# Side-chain swaps in a minibinder against an Acinetobacter chalcone isomerase domain-containing protein

The target was a chalcone isomerase domain-containing protein from Acinetobacter.

Target sequence: MATAFQKIAISTALVMGCSFCPWAQAQSLNQCGNGPLMVGQKQVGMASYFAQNCSQFWEKQNIQMDFSYTQNIPEWAFKRAATHLLKRNVKDAKIHALFNPITDLYRPVRSGDLYRLKYNHATQTLSLSLNQQGLGQLKHPLAQQYFNIWLGPQPFSAKLKQQLLN

Starting binder sequence: MSEEKKKIKELLDLLKNEDPEEVPLEKFEEYADFFIEYIKEKYGLEGKKLKKEDLFDFDLDDDEDFEVAFKLSYYYYLKKEKKK

In silico complex, binder last:
């Protein structure tokens, strides 16, 4: 059985071999995937994952997750789920307490509400907003590890993780 | 199959397969009371007074136990919201 590969190696020696870094340019995020948020048989919302490059590891870039809800969710549900899933995915107990400033910001939501978690890789800053209103930030070298809740080795839902990283 | 094991399976089947809005609140309360006693025995908490609202005050290491506690608590919340 023969498979034809067309390998194109393009080496462009341009006069425009630019030594300038585009570091000042903000890069936009692309939607990489989405899926339903489920509690048993009940769909409670939709999650969407955004990244600078959908083919790049989420740990190495700017990322964002949006959580749009179609059901009321009490505050305790967010806090307890986040606490459990961080413990399951991040084994260093010192890191669990790092996220209390974010986890303590959760509020109850109603149908139509949107949570957004956004990570700026250059500043190592995790931010949480509700309906585009900033609730708080965490600036820390390990702040990105909060996304292990959905994207880690033992995520909230393996099916959802696949749908997000599609 | 033990009586305890049968009731956990029934609770899991209910949470997996049934619309919680079609299930009487009394059935959820019965299973919540059973699950609290199951948790007390499993985690050595028999001397403690626990309420359904306190289910998440414990460090539930077993993922299945957490899943049951979370689903039961959330469905119970939904039924209480509708009775307002």
């Amino acid at each position: 059985m023969a498979t034809a590969f067309q390998k194109i190696a393009i080496s462009t020696a341009l006069v425009m071999g630019c030594s300038f870094c585009p570091w000042a340019q903000a890069q936009s995020l692309n939607q990489c995937g989405n899926g339903p948020l489920m509690v048993g048989q009940k769909q409670v919302g939709m999650a969407s994952y955004f990244a600078q490059n959908c083919s790049q590891f989420w740990e190495k870039q700017n990322i964002q997750m949006d959580f749009s809800y179609t059901q009321n969710i009490p505050e305790w549900a967010f806090k307890r789920a986040a606490t459990h899933l961080l413990k399951r995915n991040v084994k260093d107990a010192k890191i669990h307490a790092l996220f209390n400033p974010i986890t303590d910001l959760y509020r109850p939501v109603r149908s139509g509400d949107l949570y957004r978690l956004k990570y700026n890789h250059a500043t190592q800053t995790l931010s949480l907003s509700l309906n585009q209103q900033g609730l708080g930030q965490l600036k820390h070298p390990l702040a990105q590890q909060y996304f292990n809740i959905w994207l880690g080795p033992q995520p909230f839902s393996a099916k959802l993780k696949q749908q997000l990283l599609n | 199959m033990s009586e305890e094991k049968k009731k956990i399976k029934e609770l899991l089947d209910l949470l997996k397969n049934e619309d919680p809005e079609e299930v009487p609140l009394e059935k959820f309360e019965e299973y919540a009371d059973f699950f609290i006693e199951y948790i007390k025995e499993k985690y050595g908490l028999e001397g403690k007074k626990l309420k359904k609202e306190d289910l998440f005050d414990f460090d539930l290491d077993d993922d299945e136990d957490f899943e049951v506690a979370f689903k039961l608590s959330y469905y119970y919340y939904l039924k209480k919201e509708k009775k307002k």

All structures and binding changes described here were computed, and none was checked by measurement.

## Step 1: Tyr77 to Phe

Modeling suggested that, with phenylalanine in place of Tyr77, the binder retained its affinity for the target. Both rings, on the binder's third helix, packed against target loop residues Asn72 and Pro74, so the hydroxyl appeared dispensable. The starting design remained the template, the best design so far and the basis for the next swap.

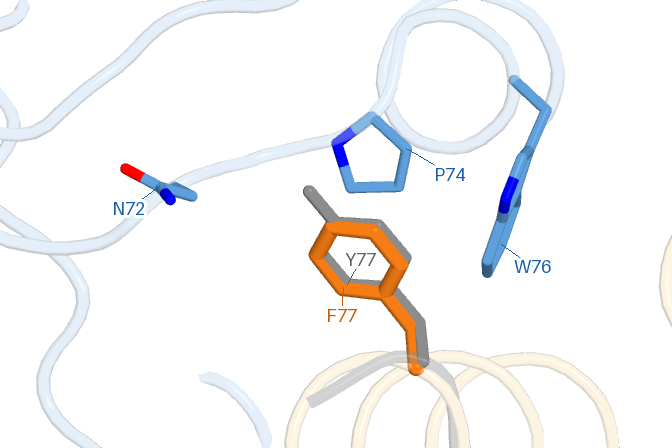
Phenylalanine in place of binder Tyr77 near target Asn72, Pro74 and Trp76, with the old side chain gray, the new one orange and target residues blue. Here and below, any dashes link polar atoms that lie close in one sampled model; the text counts only contacts that most of the models share.

## Step 2: Tyr77 to Gln

For the binder carrying glutamine in place of Tyr77, predicted association was disfavored relative to the template. Glutamine kept the contact with target Pro74 and hydrogen-bonded to Trp76, but no longer packed on Asn72. A flat ring probably covered this loop better than a flexible amide. Tyrosine stayed.

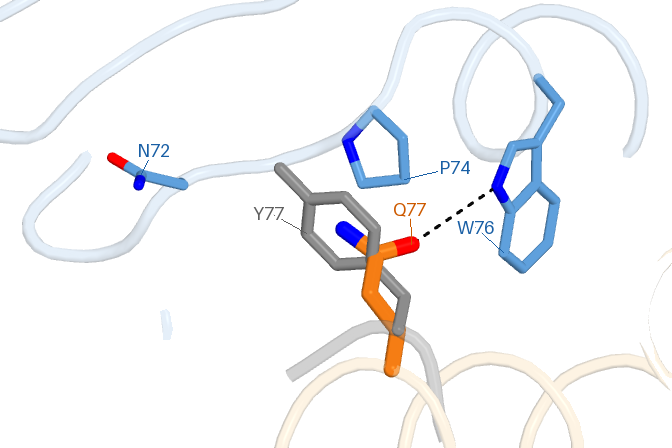
Glutamine in place of binder Tyr77, with target Asn72, Pro74 and Trp76.

## Step 3: Tyr74 to Phe, Tyr75 to Phe

Phenylalanine in place of both Tyr74 and Tyr75, compared with the template, gave the variant the advantage in predicted binding. These third-helix residues lost their hydrogen bonds to the target backbone, at Asn72 for position 74 and at Val39 and Gln41 for position 75. Phe74 still packed on target Val39, Val44, Ile73 and Pro74, and Phe75 on Val39.

Binder Leu78 gained contacts with target Lys42 and Gln71, while a few packing contacts lapsed elsewhere. This largely nonpolar patch may have preferred rings without hydroxyls, which are costly to strip of water, though neither swap was tested alone. Both entered the template.

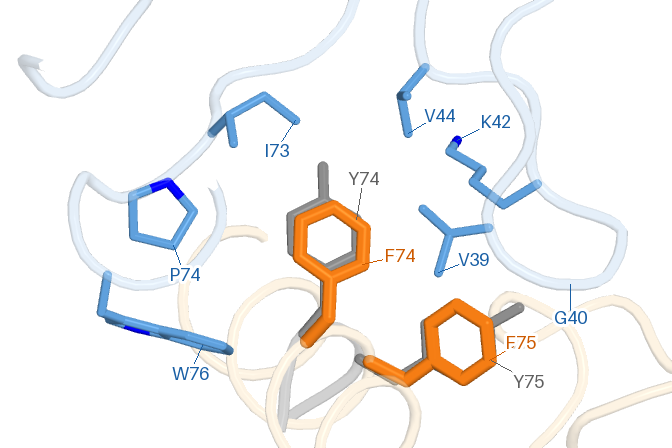
Phenylalanines in place of binder Tyr74 and Tyr75, with target Val39, Val44, Ile73, Pro74 and neighbors.

## Step 4: Phe56 to Tyr, Leu78 to Trp

With tyrosine in place of Phe56 and tryptophan in place of Leu78, the binder was predicted to hold its affinity. Loop residue 56 kept its packing on target Trp76 and its backbone hydrogen bond to Arg80, but stopped packing on that arginine. Trp78, on the third helix, touched target Lys42 but lost Gln71. Neither swap was kept.

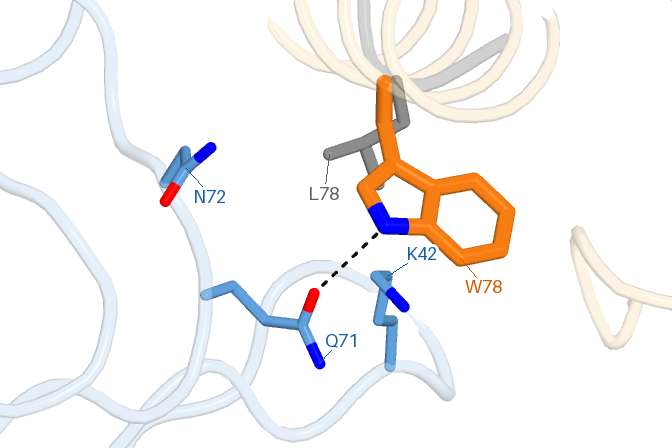
Tryptophan in place of binder Leu78, with target Lys42, Gln71 and Asn72.

## Step 5: Phe56 to Tyr

For the binder carrying only tyrosine in place of Phe56, modeled association was favored over the template. Tyr56 made the same contacts as in step 4, and binder Tyr77 recovered its packing on target Asn72. The new hydroxyl had no evident partner, so the contacts did not fully explain the gain. The comparison suggested that Trp78 had offset the benefit. Tyr56 joined the template.

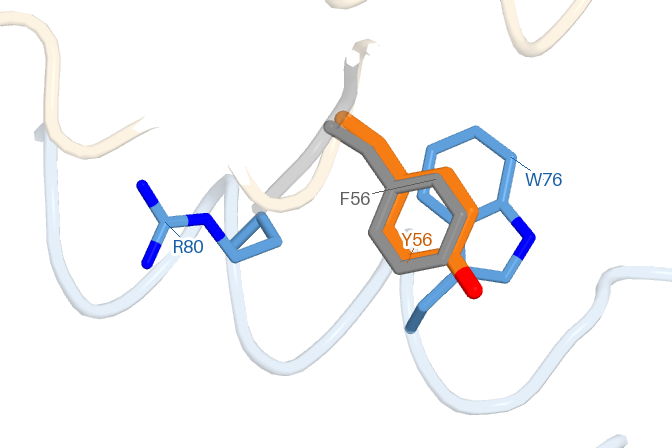
Tyrosine in place of binder Phe56, with target Trp76 and Arg80.

## Step 6: Asp57 to Asn, Phe70 to Met, Tyr77 to His

Asparagine in place of Asp57, methionine in place of Phe70 and histidine in place of Tyr77 tied with the template in computed binding. Loop residue 57 only grazed target Arg80 in either form. Met70, on the third helix, preserved the packing on target Trp76, Ala77 and Ala81 and added Arg80. His77 rested on target Pro74 and hydrogen-bonded to the Asn72 backbone. A long nonpolar chain and a smaller ring seemed adequate substitutes, but the template was unchanged.

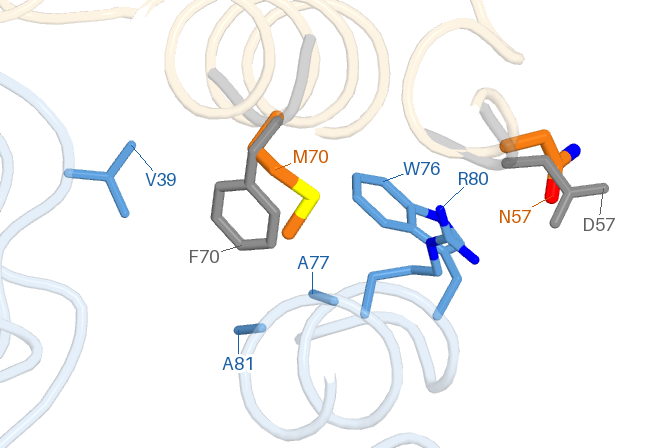
Methionine and asparagine in place of binder Phe70 and Asp57, with target Val39, Trp76, Ala77, Arg80 and Ala81.

## Step 7: Asp63 to Glu, Leu78 to Ile, Glu81 to Lys

Modeling suggested that, with glutamate in place of Asp63, isoleucine in place of Leu78 and lysine in place of Glu81, the binder lost affinity. All three lay on the third helix. Glu63 kept the hydrogen bond to target His84 and the salt bridge to Arg88. Ile78 gave up firm packing on target Gln71, Lys81 made no lasting contact, and binder Tyr77 slipped off target Asn72. Looser packing may have mattered, but no single swap could be blamed. All were dropped.

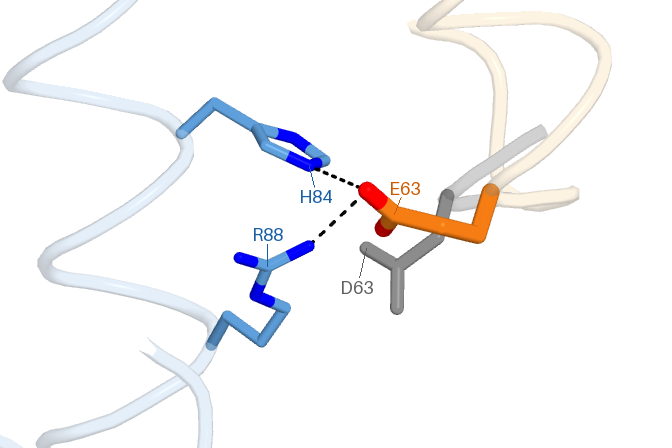
Glutamate in place of binder Asp63, with target His84 and Arg88.

## Step 8: Glu81 to Ser

With serine in place of Glu81, the binder's predicted association was on par with the template's. The glutamate had only brushed target Asn72, and serine made no stable contact, suggesting that this position contributed little. Glutamate stayed.

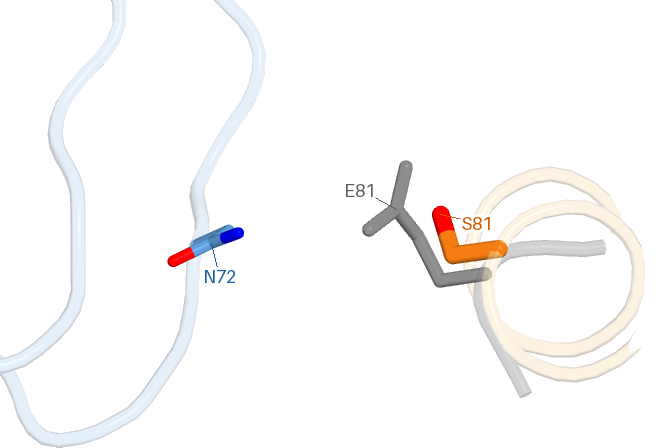
Serine in place of binder Glu81, with target Asn72.

## Step 9: Asn17 to Gln, Glu21 to Pro, Tyr56 to Val

Glutamine in place of Asn17, proline in place of Glu21 and valine in place of Tyr56 left the predicted advantage with the template. First-helix residue 17 remained marginal to target Gln41. In the following loop, binder Pro21 and Pro20 both lacked contact with target Lys42, which Pro20 had packed against. Val56 touched target Trp76 and Arg80 but lost the backbone hydrogen bond. Either loop could have caused the decline, and the swaps were discarded.

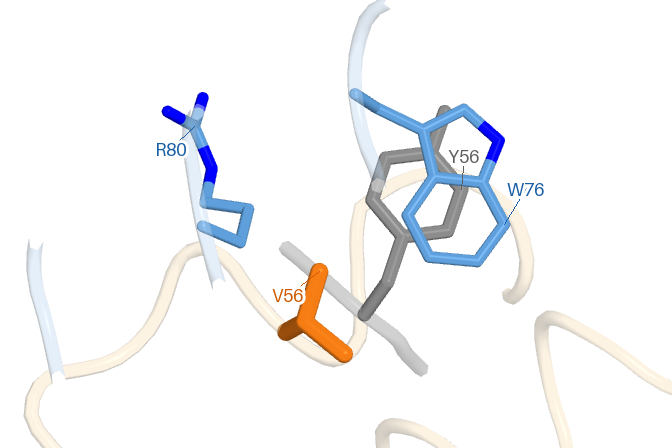
Valine in place of binder Tyr56, with target Trp76 and Arg80.

## Step 10: Lys16 to Leu

The models indicated that leucine in place of Lys16 left affinity about the same. This first-helix residue hydrogen-bonded to target Gln41 through its backbone, which probably explained why a very different side chain was tolerated. The template kept lysine.

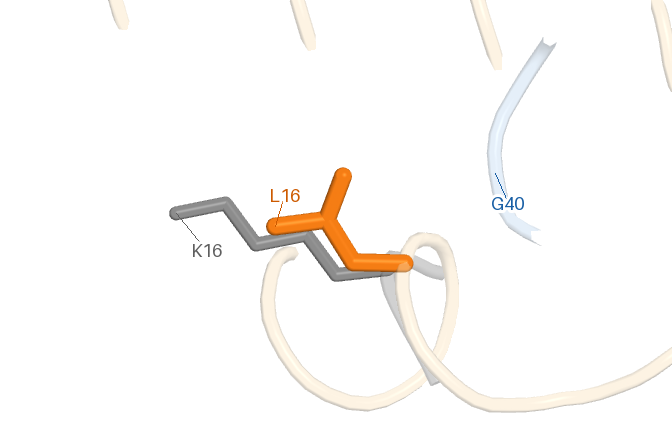
Leucine in place of binder Lys16, with target Gly40.

## Step 11: Lys51 to Gly, Tyr56 to His

For the binder carrying glycine in place of Lys51 and histidine in place of Tyr56, computed association matched the template's. Loop residue 51 had no persistent target contact either way. His56 reproduced the packing on target Trp76 and the backbone bond to Arg80, consistent with another polar ring serving here. Neither swap was adopted.

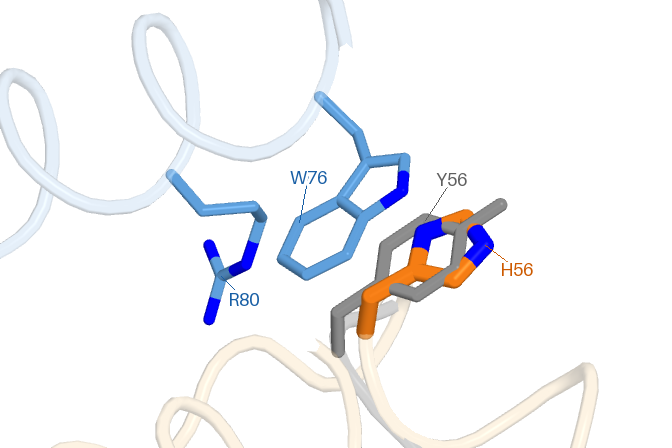
Histidine in place of binder Tyr56, with target Trp76 and Arg80.

## Step 12: Phe58 to Trp, Asp63 to Trp, Tyr77 to Ala

Tryptophan in place of both Phe58 and Asp63, with alanine in place of Tyr77, gave the template a large advantage in predicted binding. Loop residue Trp58 gained a backbone hydrogen bond to target Arg80. However, Trp63 merely packed on target Arg88, forfeiting the salt bridge and the hydrogen bond to His84. Binder Ala77 lost its hold on the target loop, and binder Phe74 left target Pro74. Weakening two separate anchors together plausibly explained the size of the drop. The variant was set aside.

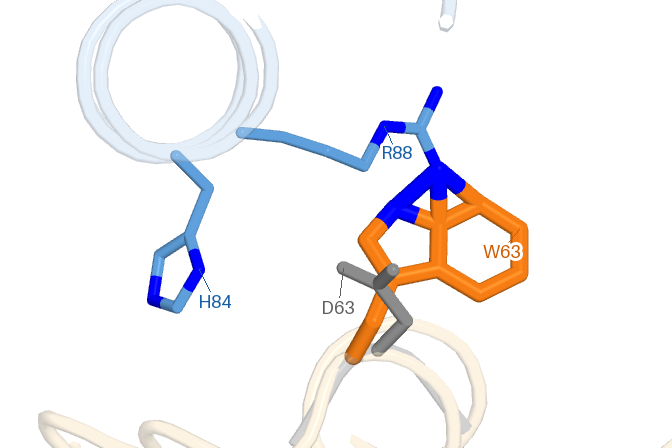
Tryptophan in place of binder Asp63, with target His84 and Arg88.

## Step 13: Glu21 to Tyr, Lys71 to His, Leu78 to Ile

With tyrosine in place of Glu21, histidine in place of Lys71 and isoleucine in place of Leu78, the binder was expected to retain its affinity. Position 21 lost a faint contact with target Lys42, and third-helix position 71 still only skimmed target Val39 and Gly40. Ile78 packed on target Gln71 this time, so isoleucine did not inevitably break that contact. Binder Glu67 gained a salt bridge to target Arg88, while binder Phe75 lost target Val39. The template stood.

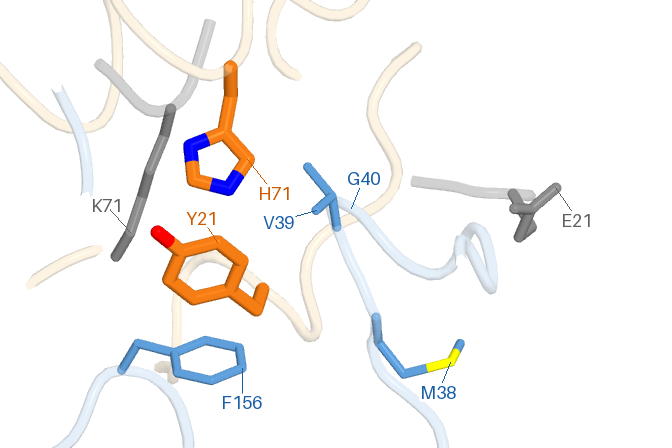
Tyrosine and histidine in place of binder Glu21 and Lys71, with the old binder laid onto the new pose beside target Met38, Val39, Gly40 and Phe156.

## Step 14: Tyr56 to Val, Phe70 to Ile

For the binder carrying valine in place of Tyr56 and isoleucine in place of Phe70, modeled association was weaker than the template's. Val56 kept both of tyrosine's contacts, but Ile70 scarcely reached target Trp76, Ala77 and Ala81. The branched chain probably lacked the reach of phenylalanine or methionine. Valine could have contributed too, having also featured in step 9. Both were dropped.

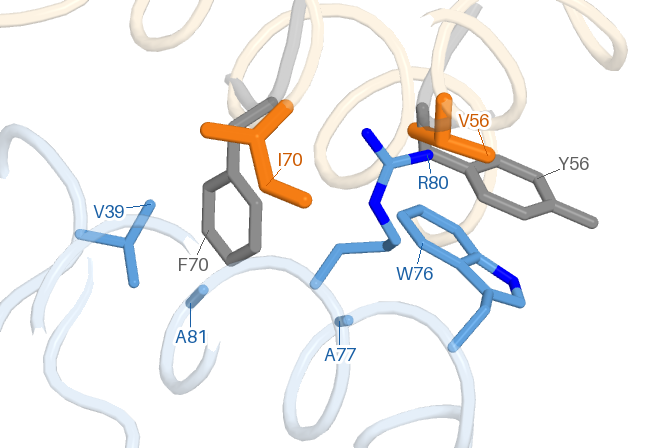
Isoleucine and valine in place of binder Phe70 and Tyr56, with target Val39, Trp76, Ala77, Arg80 and Ala81.

## Step 15: Asp63 to Glu, Phe66 to Asn, Glu81 to Ala

Glutamate in place of Asp63, asparagine in place of Phe66 and alanine in place of Glu81 fell behind the template in predicted binding. Glu63 still bonded to target His84 but lost the Arg88 salt bridge. Asn66, also on the third helix, stayed against target His84 and traded packing on Arg80 for a hydrogen bond. Binder Ala81 made no firm contact, and binder Phe74 and Tyr77 lost target Pro74 and Asn72, respectively. The missing ring and charge pairing were plausible causes. Nothing was carried forward.

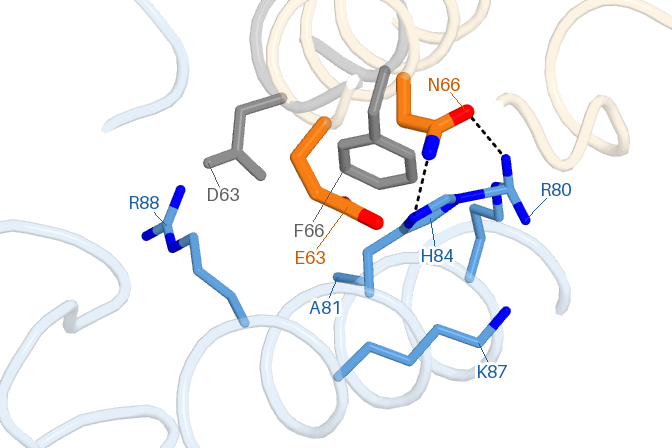
Asparagine and glutamate in place of binder Phe66 and Asp63, with target Arg80, Ala81, His84, Lys87 and Arg88.

## Step 16: Lys16 to Gln, Asp57 to Lys, Glu67 to Gln

Modeling suggested that, with glutamine in place of Lys16, lysine in place of Asp57 and glutamine in place of Glu67, the binder gained affinity. Gln16 kept the backbone bond to target Gln41, Lys57 lost a slight contact with target Arg80, and third-helix Gln67 just brushed target Arg88. Binder Asp63 added packing on target His84. These small changes did not clearly explain the gain or single out a swap. All three entered the template.

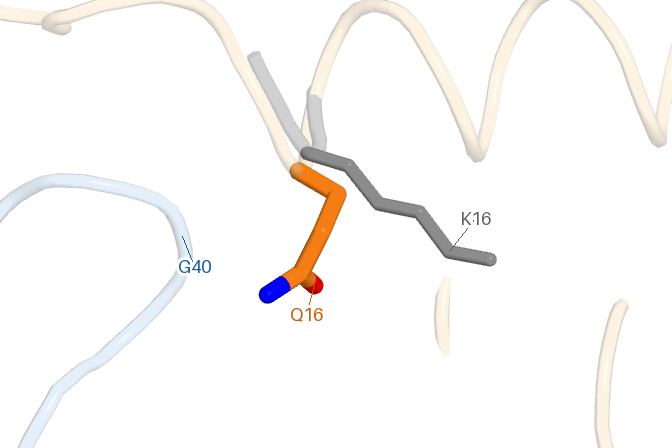
Glutamine in place of binder Lys16, with target Gly40.

## Step 17: Phe58 to Ile, Ser73 to Ala

With isoleucine in place of Phe58 and alanine in place of Ser73, predicted association was level with the template's. In this template Phe58 hydrogen-bonded to target Arg80 through its backbone, and isoleucine did likewise. Ala73, on the third helix, packed on target Trp76 as serine had, suggesting that the hydroxyl was unnecessary. Neither was kept.

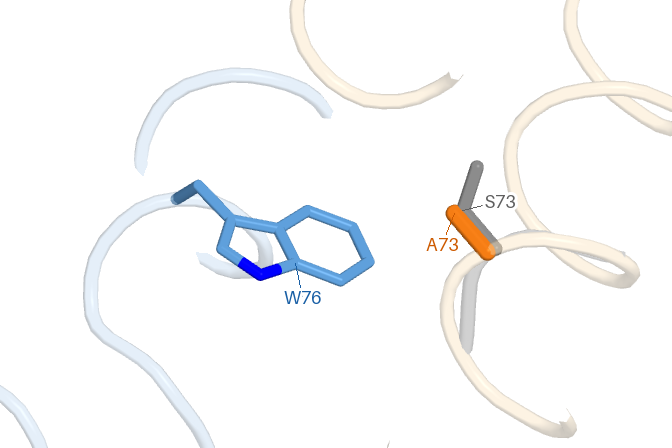
Alanine in place of binder Ser73, with target Trp76.

## Step 18: Pro20 to Val

Valine in place of Pro20 drew even with the template in computed binding. Both loop residues packed on target Lys42, where a small nonpolar side chain apparently sufficed. Proline stayed.

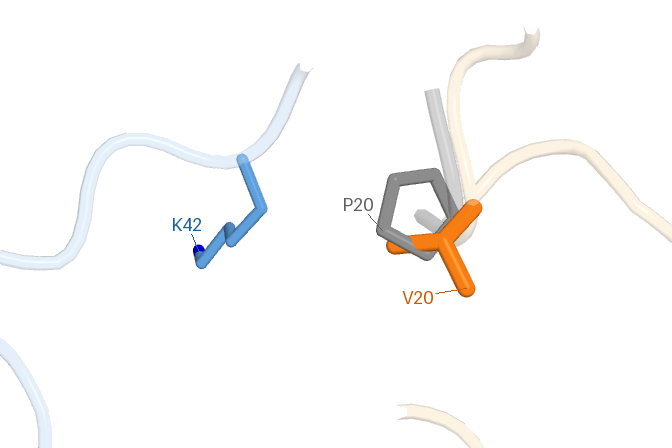
Valine in place of binder Pro20, with target Lys42.

## The resulting design

The best design was the template from step 16, carrying Gln16, Tyr56, Lys57, Gln67, Phe74 and Phe75. It was predicted to bind far better than the starting design, and its interface was modeled with confidence.

Final binder sequence: MSEEKKKIKELLDLLQNEDPEEVPLEKFEEYADFFIEYIKEKYGLEGKKLKKEDLYKFDLDDDEDFQVAFKLSFFYYLKKEKKK

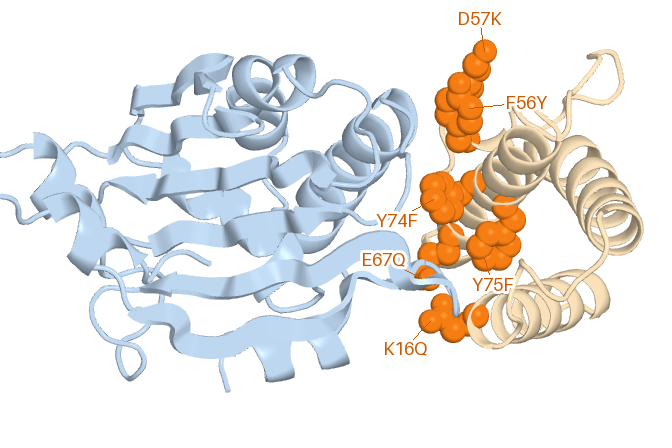
The final complex, with the target pale blue, the binder pale orange and side chains that differ from the start as orange spheres.

## What the predictions favored against this target

The binder's third helix carried most of the interface. The predictions favored phenylalanines at binder positions 74 and 75, as a pair, over the nonpolar patch of target Val39, Val44, Ile73 and Pro74. They favored a ring at binder position 77 against target Asn72 and Pro74.

Along the target's helical face, they favored Phe66 against Arg80 and His84, phenylalanine or methionine at binder position 70 against Trp76, Ala77 and Ala81, and Asp63 paired with His84 and Arg88. Target Trp76 was well served by binder Tyr56, with histidine a possible alternative, and by a small residue at position 73. Binder positions 16 and 58 bonded through their backbones and tolerated other side chains.

The clearest swap to avoid was glutamine at binder position 77. Valine at 56, glutamate or tryptophan at 63, asparagine at 66, isoleucine at 70 and alanine at 77 appeared only in disfavored combinations, so their individual costs remained uncertain. Overall, new hydrogen bonds did not appear to compensate for lost ring packing.